Side-chain swaps in a nanobody against a Lichenibacterium DUF6894 protein

Target, a DUF6894 domain-containing protein from Lichenibacterium: MARYYFDVQDGRGFHRDEIGDEFDSFEEAREQAQALLPDIAREELPDGDLHVITCDVRDESGRIIYRGKLTFEGTRDPPWVPRLD

Starting binder, a nanobody (VHH): EVQLVESGGGVVQPGGSLRLSCAASGFTGITLGQYWYRQAAGIERELIASIHRNGSIVYVDSVKGRFTISRDNSENTMYLQMNSLRAEDTGLYYCARKTLYPDPDDPGEFILELYWGQGTLVTVSS

Backbone model:
Amino acid sequence: MARYYFDVQDGRGFHRDEIGDEFDSFEEAREQAQALLPDIAREELPDGDLHVITCDVRDESGRIIYRGKLTFEGTRDPPWVPRLD
Amino acid sequence: EVQLVESGGGVVQPGGSLRLSCAASGFTGITLGQYWYRQAAGIERELIASIHRNGSIVYVDSVKGRFTISRDNSENTMYLQMNSLRAEDTGLYYCARKTLYPDPDDPGEFILELYWGQGTLVTVSS
């Protein structure tokens, strides 16, 4: 069991997690970051054609040990691409 | 308005069981975790169980195997099933919720906040 911190960066700003949470393993902390990103996107989108959200998992030493990044990118009049009929 | 309301406390004999509930309302941000704390007389409030956004669950050693945290996302309610209760489990039980929400005073920033209920009393005595 160790304490991990979940810092969030998006186009609107940065939030440092000063509270943290305890998890039995790094894998569970990683899965927490993976679960947060779609929820943050649901709250923030739509927000233009480029939206990048980053969740950093930080350990008790202050080191970032995992980074999850979620990107929405929209393109108006995209270049032609082949389609499968 | 944001509210957390605990219920289910009471008086039980040692070895008995209780089920606590925490009903949440008015939350608009993202819930990162939900927690049960307890406070015995003259002691600091202590975390006893956590259930995180990803579903992972953590207990302190003193309650492992006896207490079970769970939640019902459709009703925004969290539970604590307490079995094999002991005199040292006596105390005021609080639920808490950690949320991330937009700062109304600084658009583009988030606030991370821990919200608390008012507590429900559990007394284990013969």

The site spanned a helical face of the target from Glu28 to Glu44, the strand residues Phe6 and Val8, and a stretch of loop and strand from Asp10 to Asp24. It was rich in acidic side chains, interspersed with hydrophobic ones such as Ile19, Phe23, Leu36 and Ile40. Residues are numbered sequentially along each chain, not by an antibody scheme.

All structures and binding effects described here were computed, and none was measured. Each variant was made from the best design so far, called the reference, and compared with it. The first reference was the starting nanobody, which could not be placed on the target with confidence.

1. The H52L variant's predicted affinity for the target decreased. The swap replaced a polar ring in the binder's CDR2 with a branched hydrocarbon unable to form side-chain hydrogen bonds. Neither design had a reliable pose, so no contact could explain the drop. His52 was kept.

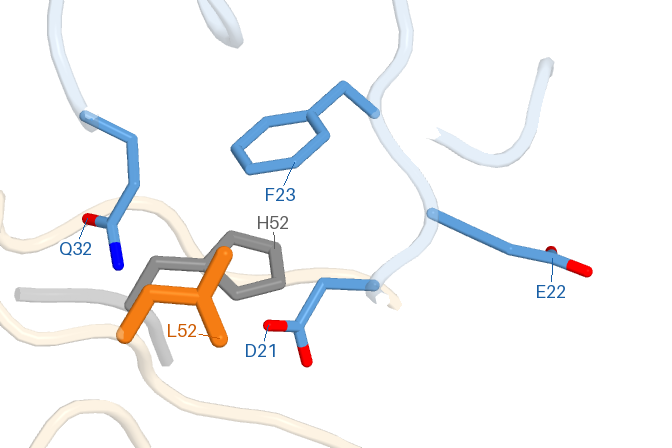
H52L near target Asp21, Glu22, Phe23 and Gln32, with the old side chain gray, the new one orange and target residues blue. Here and below, any dashes link polar atoms that lie close in one sampled model; the text counts only contacts that most of the models share.

2. The G108F variant's modelled grip on the target was about as tight as before. A bulky aromatic residue took the place of a flexible glycine in CDR3, but the binder's placement remained uncertain, leaving no contacts to interpret. The swap was not carried forward.

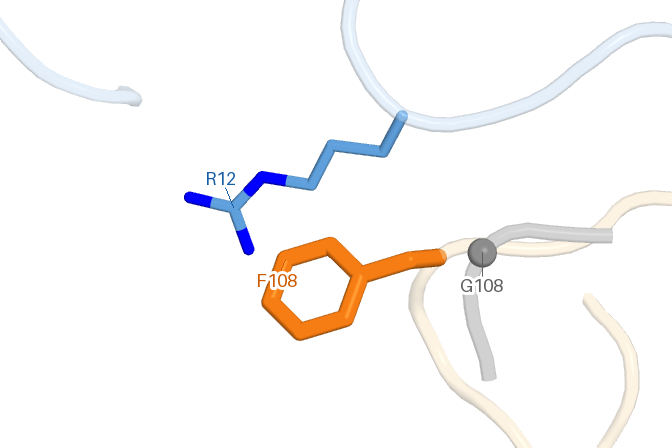
G108F beside target Arg12.

3. The predicted affinity conferred by L112F far exceeded that of the reference. With this CDR3 swap the binder took up a well-defined pose, in which Phe112 lay against the target loop residues His15, Arg16 and Asp17. A flat ring offers a broader, more rigid surface than leucine, and it probably fitted this loop well enough to settle the binder. This variant became the reference.

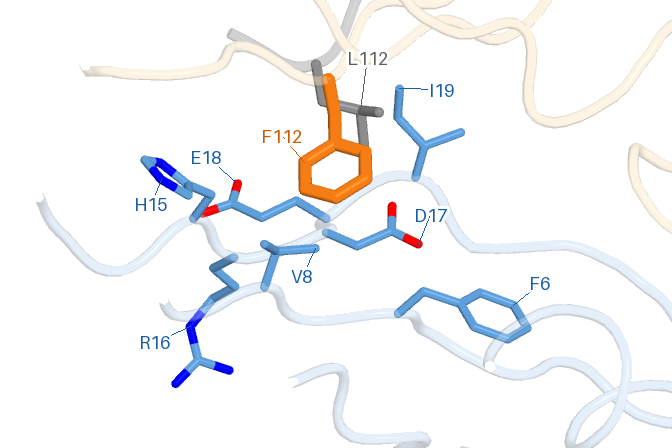
L112F among target Phe6, Val8 and the loop from His15 to Ile19.

4. With K98V, binding was predicted to be severely compromised. In the reference, Lys98 of CDR3 formed a salt bridge with target Asp17, rested against Ile19 and hydrogen-bonded to the backbone of Gly20. Valine has neither the reach nor the charged amino group for that combination, which likely explains why the variant had no dependable pose. Lys98 stayed.

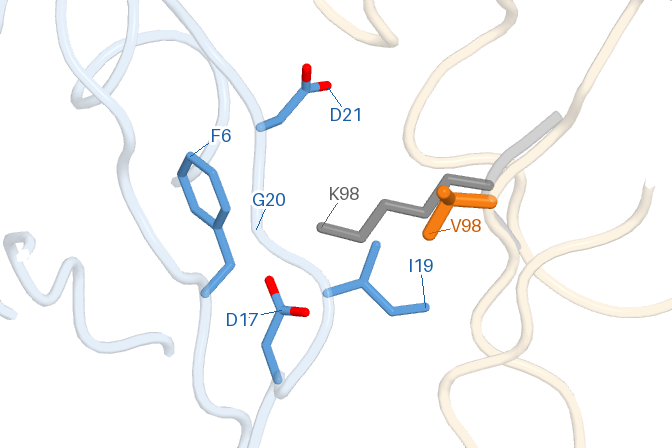
K98V with target Asp17, Ile19, Gly20 and Asp21.

5. The F110Y/F112I variant's computed affinity decreased sharply. In the reference, Phe110 of CDR3 had touched target His15 and Glu44 and made a backbone hydrogen bond to His15, while Phe112 covered target His15 to Asp17. The variant could no longer be placed reliably. Losing the ring at 112 was a plausible cause, since leucine there had also left the pose undefined, but the two swaps were not separated. Neither was kept.

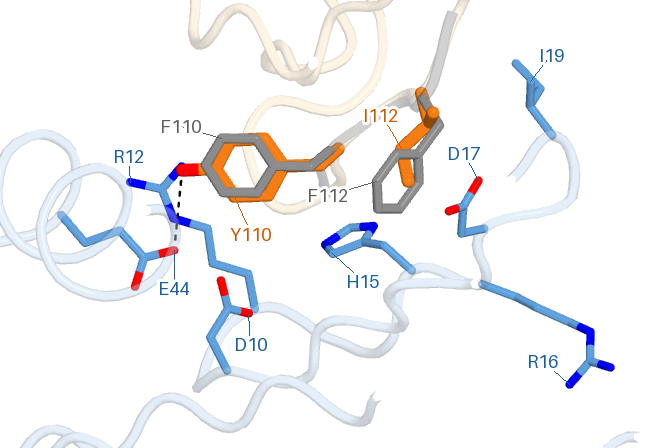
F110Y/F112I with target Arg12, His15, Arg16, Asp17 and Glu44.

6. The L32V/F112Y variant's predicted grip was looser than before. In CDR1, Val32 retained the backbone hydrogen bond to target Gln32 but lost leucine's contact with Leu36. Binder Ile30 also left Leu36, while binder Arg53 came against it. In CDR3, Tyr112 gained a hydrogen bond to the backbone of target Phe6 and stayed on Arg16 and Asp17, but no longer met His15. Thinner packing in either place could have been responsible, and the reference stood.

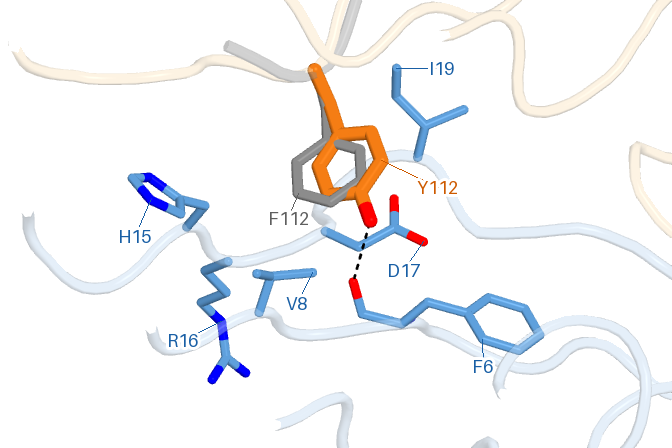
The F112Y swap of L32V/F112Y, with target Phe6, His15, Arg16 and Asp17.

7. The computed affinity conferred by F112Y alone trailed that of the reference. This time Tyr112 preserved the contacts with target His15, Arg16 and Asp17 and again bonded to the Phe6 backbone, so the contacts did not explain the loss. Removing water from the hydroxyl may have cost more than the new bond returned. Tyrosine could thus account for the previous result, leaving the effect of L32V uncertain. Phe112 was retained.

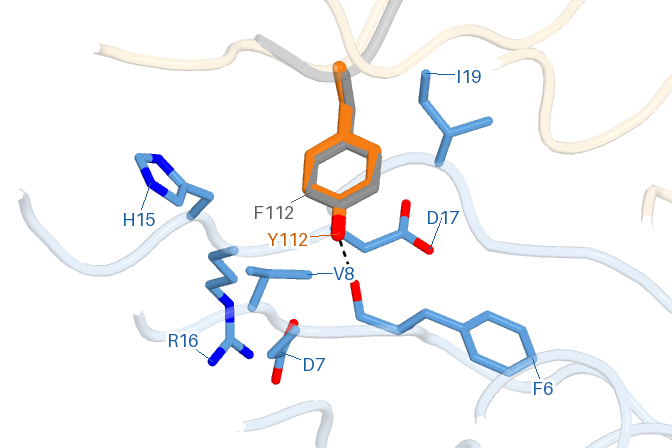
F112Y alone, with target Phe6, Val8, His15, Arg16 and Asp17.

8. With I30V/R53Y, binding was expected to be badly compromised. Ile30 of CDR1 had spanned Leu36, Asp39, Ile40 and Glu43 on the target helix, whereas the shorter valine reached only Asp39 and Ile40. In CDR2, Tyr53 kept the backbone bond to target Gln32, traded arginine's salt bridge with Asp39 for a hydrogen bond, and lay along Ala35, Leu36 and Asp39. Binder Leu100 picked up target Val8, but binder Asn54 and Ser56 lost their packing against Glu31 and Glu28, respectively. Poorer coverage of the helix, displacement of CDR2 by the large ring, or both may have been at work. Both swaps were dropped.

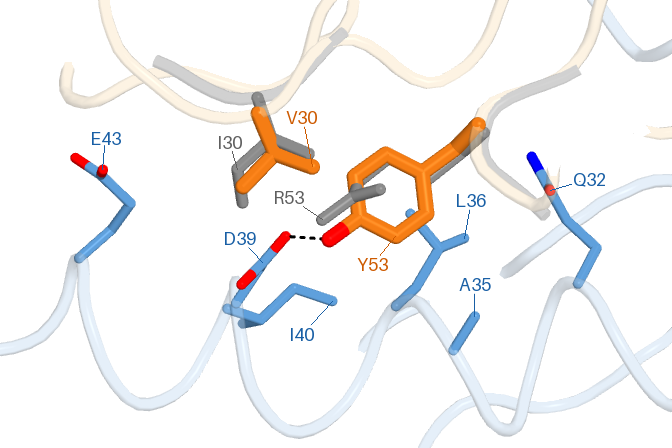
I30V/R53Y along target Gln32, Ala35, Leu36, Asp39, Ile40 and Glu43.

9. The F110Q variant's predicted affinity was roughly maintained. Gln110 gave up the ring's packing against target His15 and Glu44, kept the backbone hydrogen bond to His15 and added a hydrogen bond to Arg12. The exchange seemed about even, suggesting that this polar part of the target did not require an aromatic partner. The reference was unchanged.

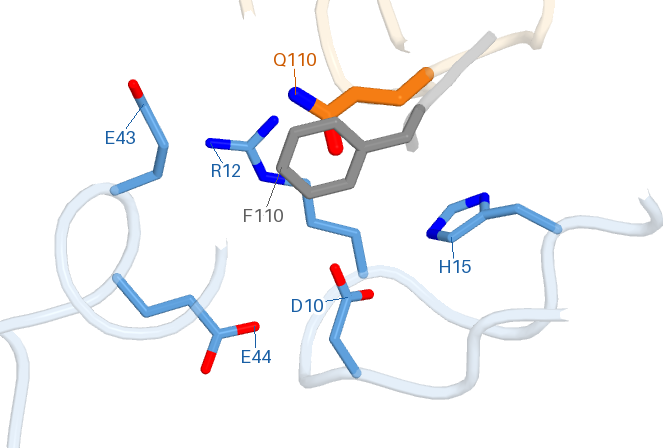
F110Q with target Asp10, Arg12, His15 and Glu44.

10. The E109Y variant's modelled grip was neither clearly tighter nor looser. Glu109 of CDR3 had only grazed target Arg12 and His15, and tyrosine settled against both. The added contact brought no evident benefit, perhaps because it was offset by removing a negative charge near Arg12. Glu109 remained.

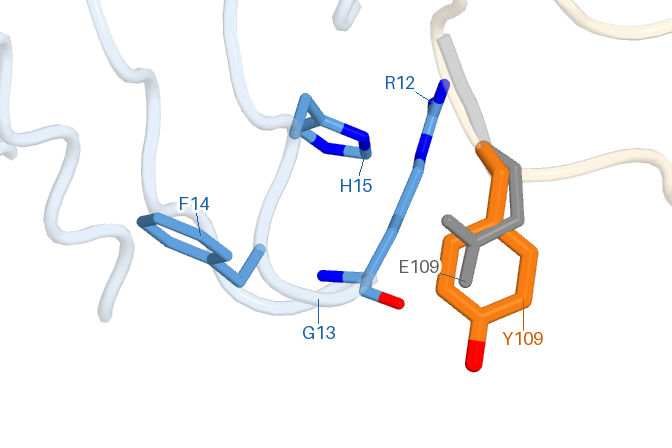
E109Y beside the target loop from Arg12 to His15.

11. The affinity predicted for F112W fell short of the reference's. Trp112 reached target Phe6, stayed on Asp17 and hydrogen-bonded to the His15 backbone, but lost phenylalanine's packing against His15 and Arg16. The larger ring system apparently sat differently on the loop. Together with the leucine and tyrosine results, this pointed to a spot best fitted by a plain phenyl ring, and Phe112 was kept.

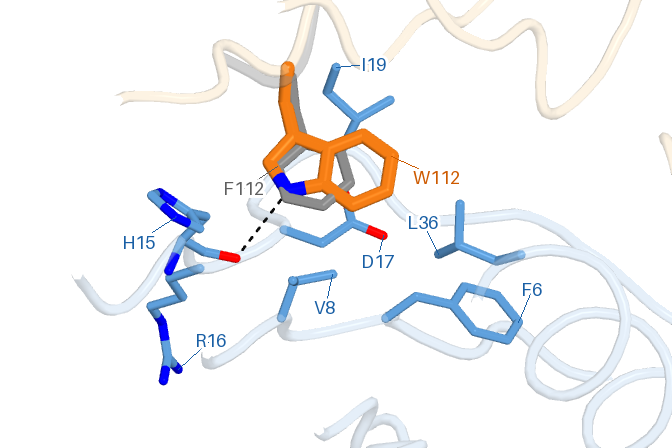
F112W with target Phe6, Val8, His15, Arg16 and Asp17.

12. With H52R, binding was predicted to be greatly impaired. In the reference, His52 hydrogen-bonded to target Asp21 and the backbone of Glu22 while leaning on Phe23. With arginine, no trustworthy pose emerged. A positive charge might seem suited to this acidic strand, but the long side chain probably could not reproduce histidine's close-range geometry. A need for compact hydrogen-bonding groups would also fit the earlier loss with leucine. The swap was discarded.

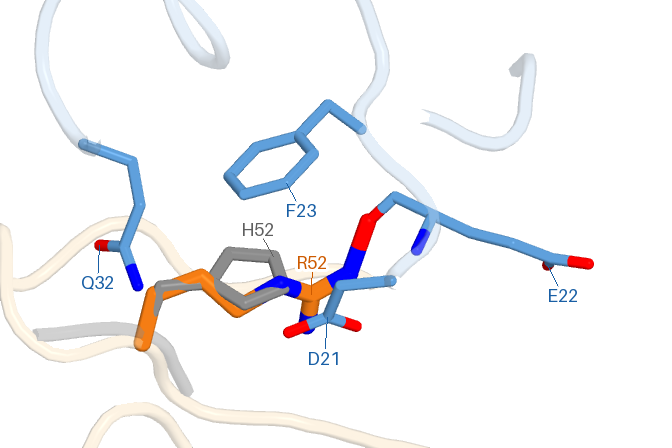
H52R with target Asp21, Glu22, Phe23 and Gln32.

13. The I30W variant's computed affinity decreased. Trp30 still met target Asp39, Ile40 and Glu43 but not Leu36, and binder Leu100 lost its contact with Ile40. Both the smaller valine and the larger tryptophan had now missed Leu36, which suggested that isoleucine's shape suited this part of the helix. Ile30 stayed.

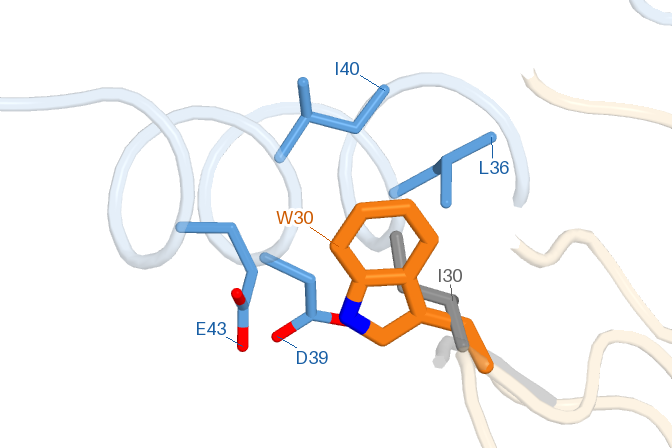
I30W against target Leu36, Asp39, Ile40 and Glu43.

14. The L100R/F112Y variant's predicted grip was looser than the reference's. Leu100 of CDR3 had touched only target Ile40, while arginine kept that contact, added Val8 and formed salt bridges with Asp10 and Glu44. Tyr112 made the same contacts as it had alone, lying on target His15 to Asp17 and bonding to the Phe6 backbone. Since F112Y was unfavorable by itself, Arg100 was not shown to be harmful, but its salt bridges did not rescue the pair. Neither swap went forward.

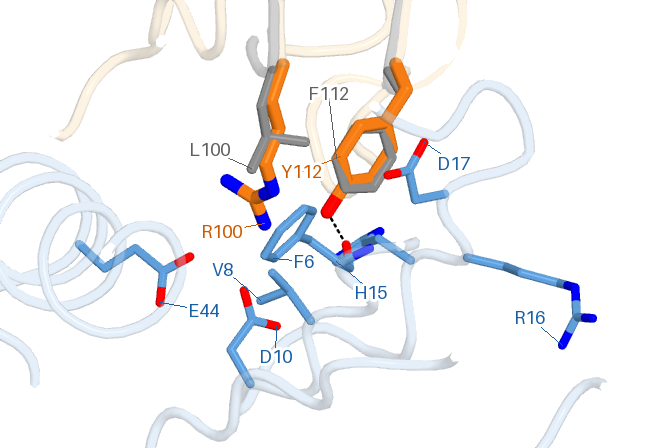
L100R/F112Y with target Phe6, Val8, Asp10, His15, Asp17 and Glu44.

15. The modelled affinity conferred by N54S exceeded that of the reference. Ser54 in CDR2 kept the contact with target Glu31 and the backbone hydrogen bond to Gln32, but gave up asparagine's bond to the Glu28 backbone and its packing against Gln32. Nearby, binder Val58 gained a contact with target Asp24. The contacts at 54 alone did not explain the gain, though a smaller residue may have let CDR2 seat more comfortably. This variant, carrying L112F and N54S, became the reference.

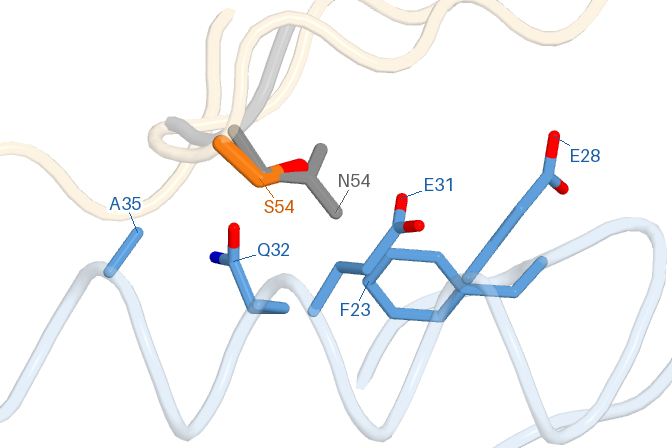
N54S with target Glu28, Glu31, Gln32 and Ala35.

16. With R53L/F110R, binding was predicted to improve. Leu53 lost the salt bridge with target Asp39, kept the backbone bond to Gln32 and covered the hydrophobic Ala35 and Leu36. Arg110 retained phenylalanine's packing and backbone bond at target His15 and formed salt bridges with Asp10, Glu43 and Glu44. It also lay against the like-charged target Arg12, and binder Leu100 lost touch with Ile40. Matching a nonpolar patch with leucine and an acidic cluster with arginine plausibly outweighed these costs, but neither swap was tested alone. Both entered the reference.

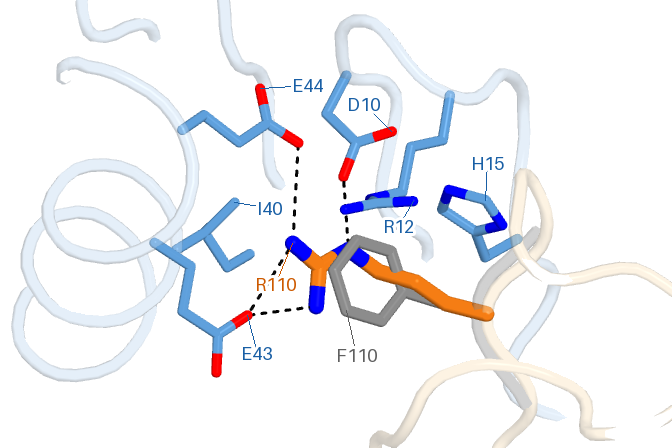
The F110R swap of R53L/F110R, with target Asp10, Arg12, His15, Glu43 and Glu44.

17. The K98L/R110D variant's predicted affinity decreased steeply. Leu98 made no persistent contact where lysine had held target Asp17, Ile19 and Gly20. Asp110 still touched target Arg12, but lost arginine's salt bridges and its hold on His15, and put a negative charge near Asp10. The pose shifted, separating binder Val58 from Asp24 and binder Leu114 from Ile19, and breaking the backbone bond from binder Pro107 to Arg12. Stripping positive charge from CDR3 probably suited this acidic surface poorly, although each swap's share was unknown. The reference was retained.

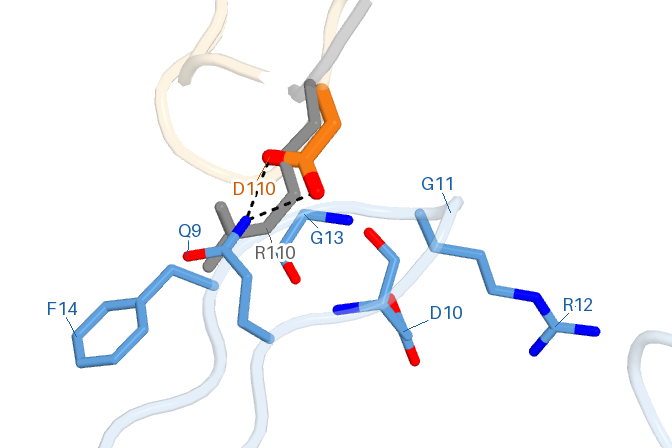
The R110D swap of K98L/R110D near target Gln9 to Phe14, with the old binder laid onto the new pose.

The best design overall was variant 16, which differed from the start by R53L/N54S/F110R/L112F. Its predicted binding was far better than the start's, and its interface was modelled with confidence.

Final sequence: EVQLVESGGGVVQPGGSLRLSCAASGFTGITLGQYWYRQAAGIERELIASIHLSGSIVYVDSVKGRFTISRDNSENTMYLQMNSLRAEDTGLYYCARKTLYPDPDDPGERIFELYWGQGTLVTVSS

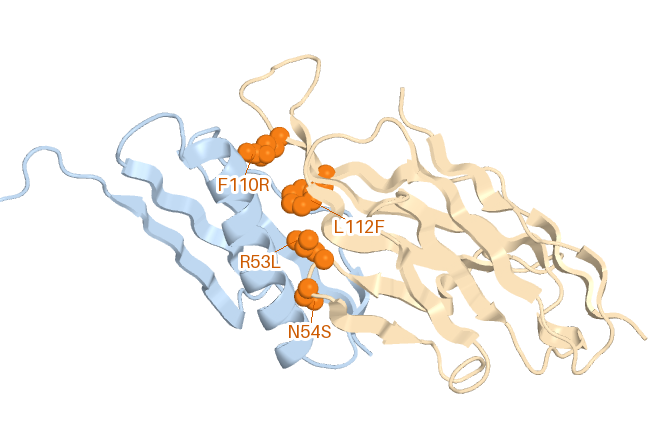
The whole final complex, with the target pale blue, the binder pale orange and the side chains that differ from the start as orange spheres.

The predictions favored a CDR3 that pairs a well-fitted ring with well-placed positive charges. Phenylalanine at 112, against target His15 to Asp17, gave the largest gain and outranked leucine, tyrosine and tryptophan. Position 98 favored lysine, long and charged enough to engage target Asp17, Ile19 and Gly20. Position 110 accepted phenylalanine or glutamine about equally, and in the best design its arginine faced target Asp10, Glu43 and Glu44.

Along the target helix, the predictions favored medium-sized aliphatic side chains, with binder Ile30, Leu32 and Leu53 gathered around Leu36, and a small serine at 54. The support for Leu32, Leu53 and Arg110 came only from paired swaps. Binder positions 32, 53 and 54 also made backbone hydrogen bonds with target Gln32, while the compact, polar His52 held the target strand from Asp21 to Phe23.

The changes to avoid, by these predictions, were aliphatic replacements for Lys98, leucine or arginine at 52, extra bulk at 30 or 112, and probably an acid at 110. Aromatic residues at 108 and 109 offered no clear benefit. An added hydrogen bond or salt bridge was not enough by itself, and charge appeared useful only where the side chain's shape also fitted.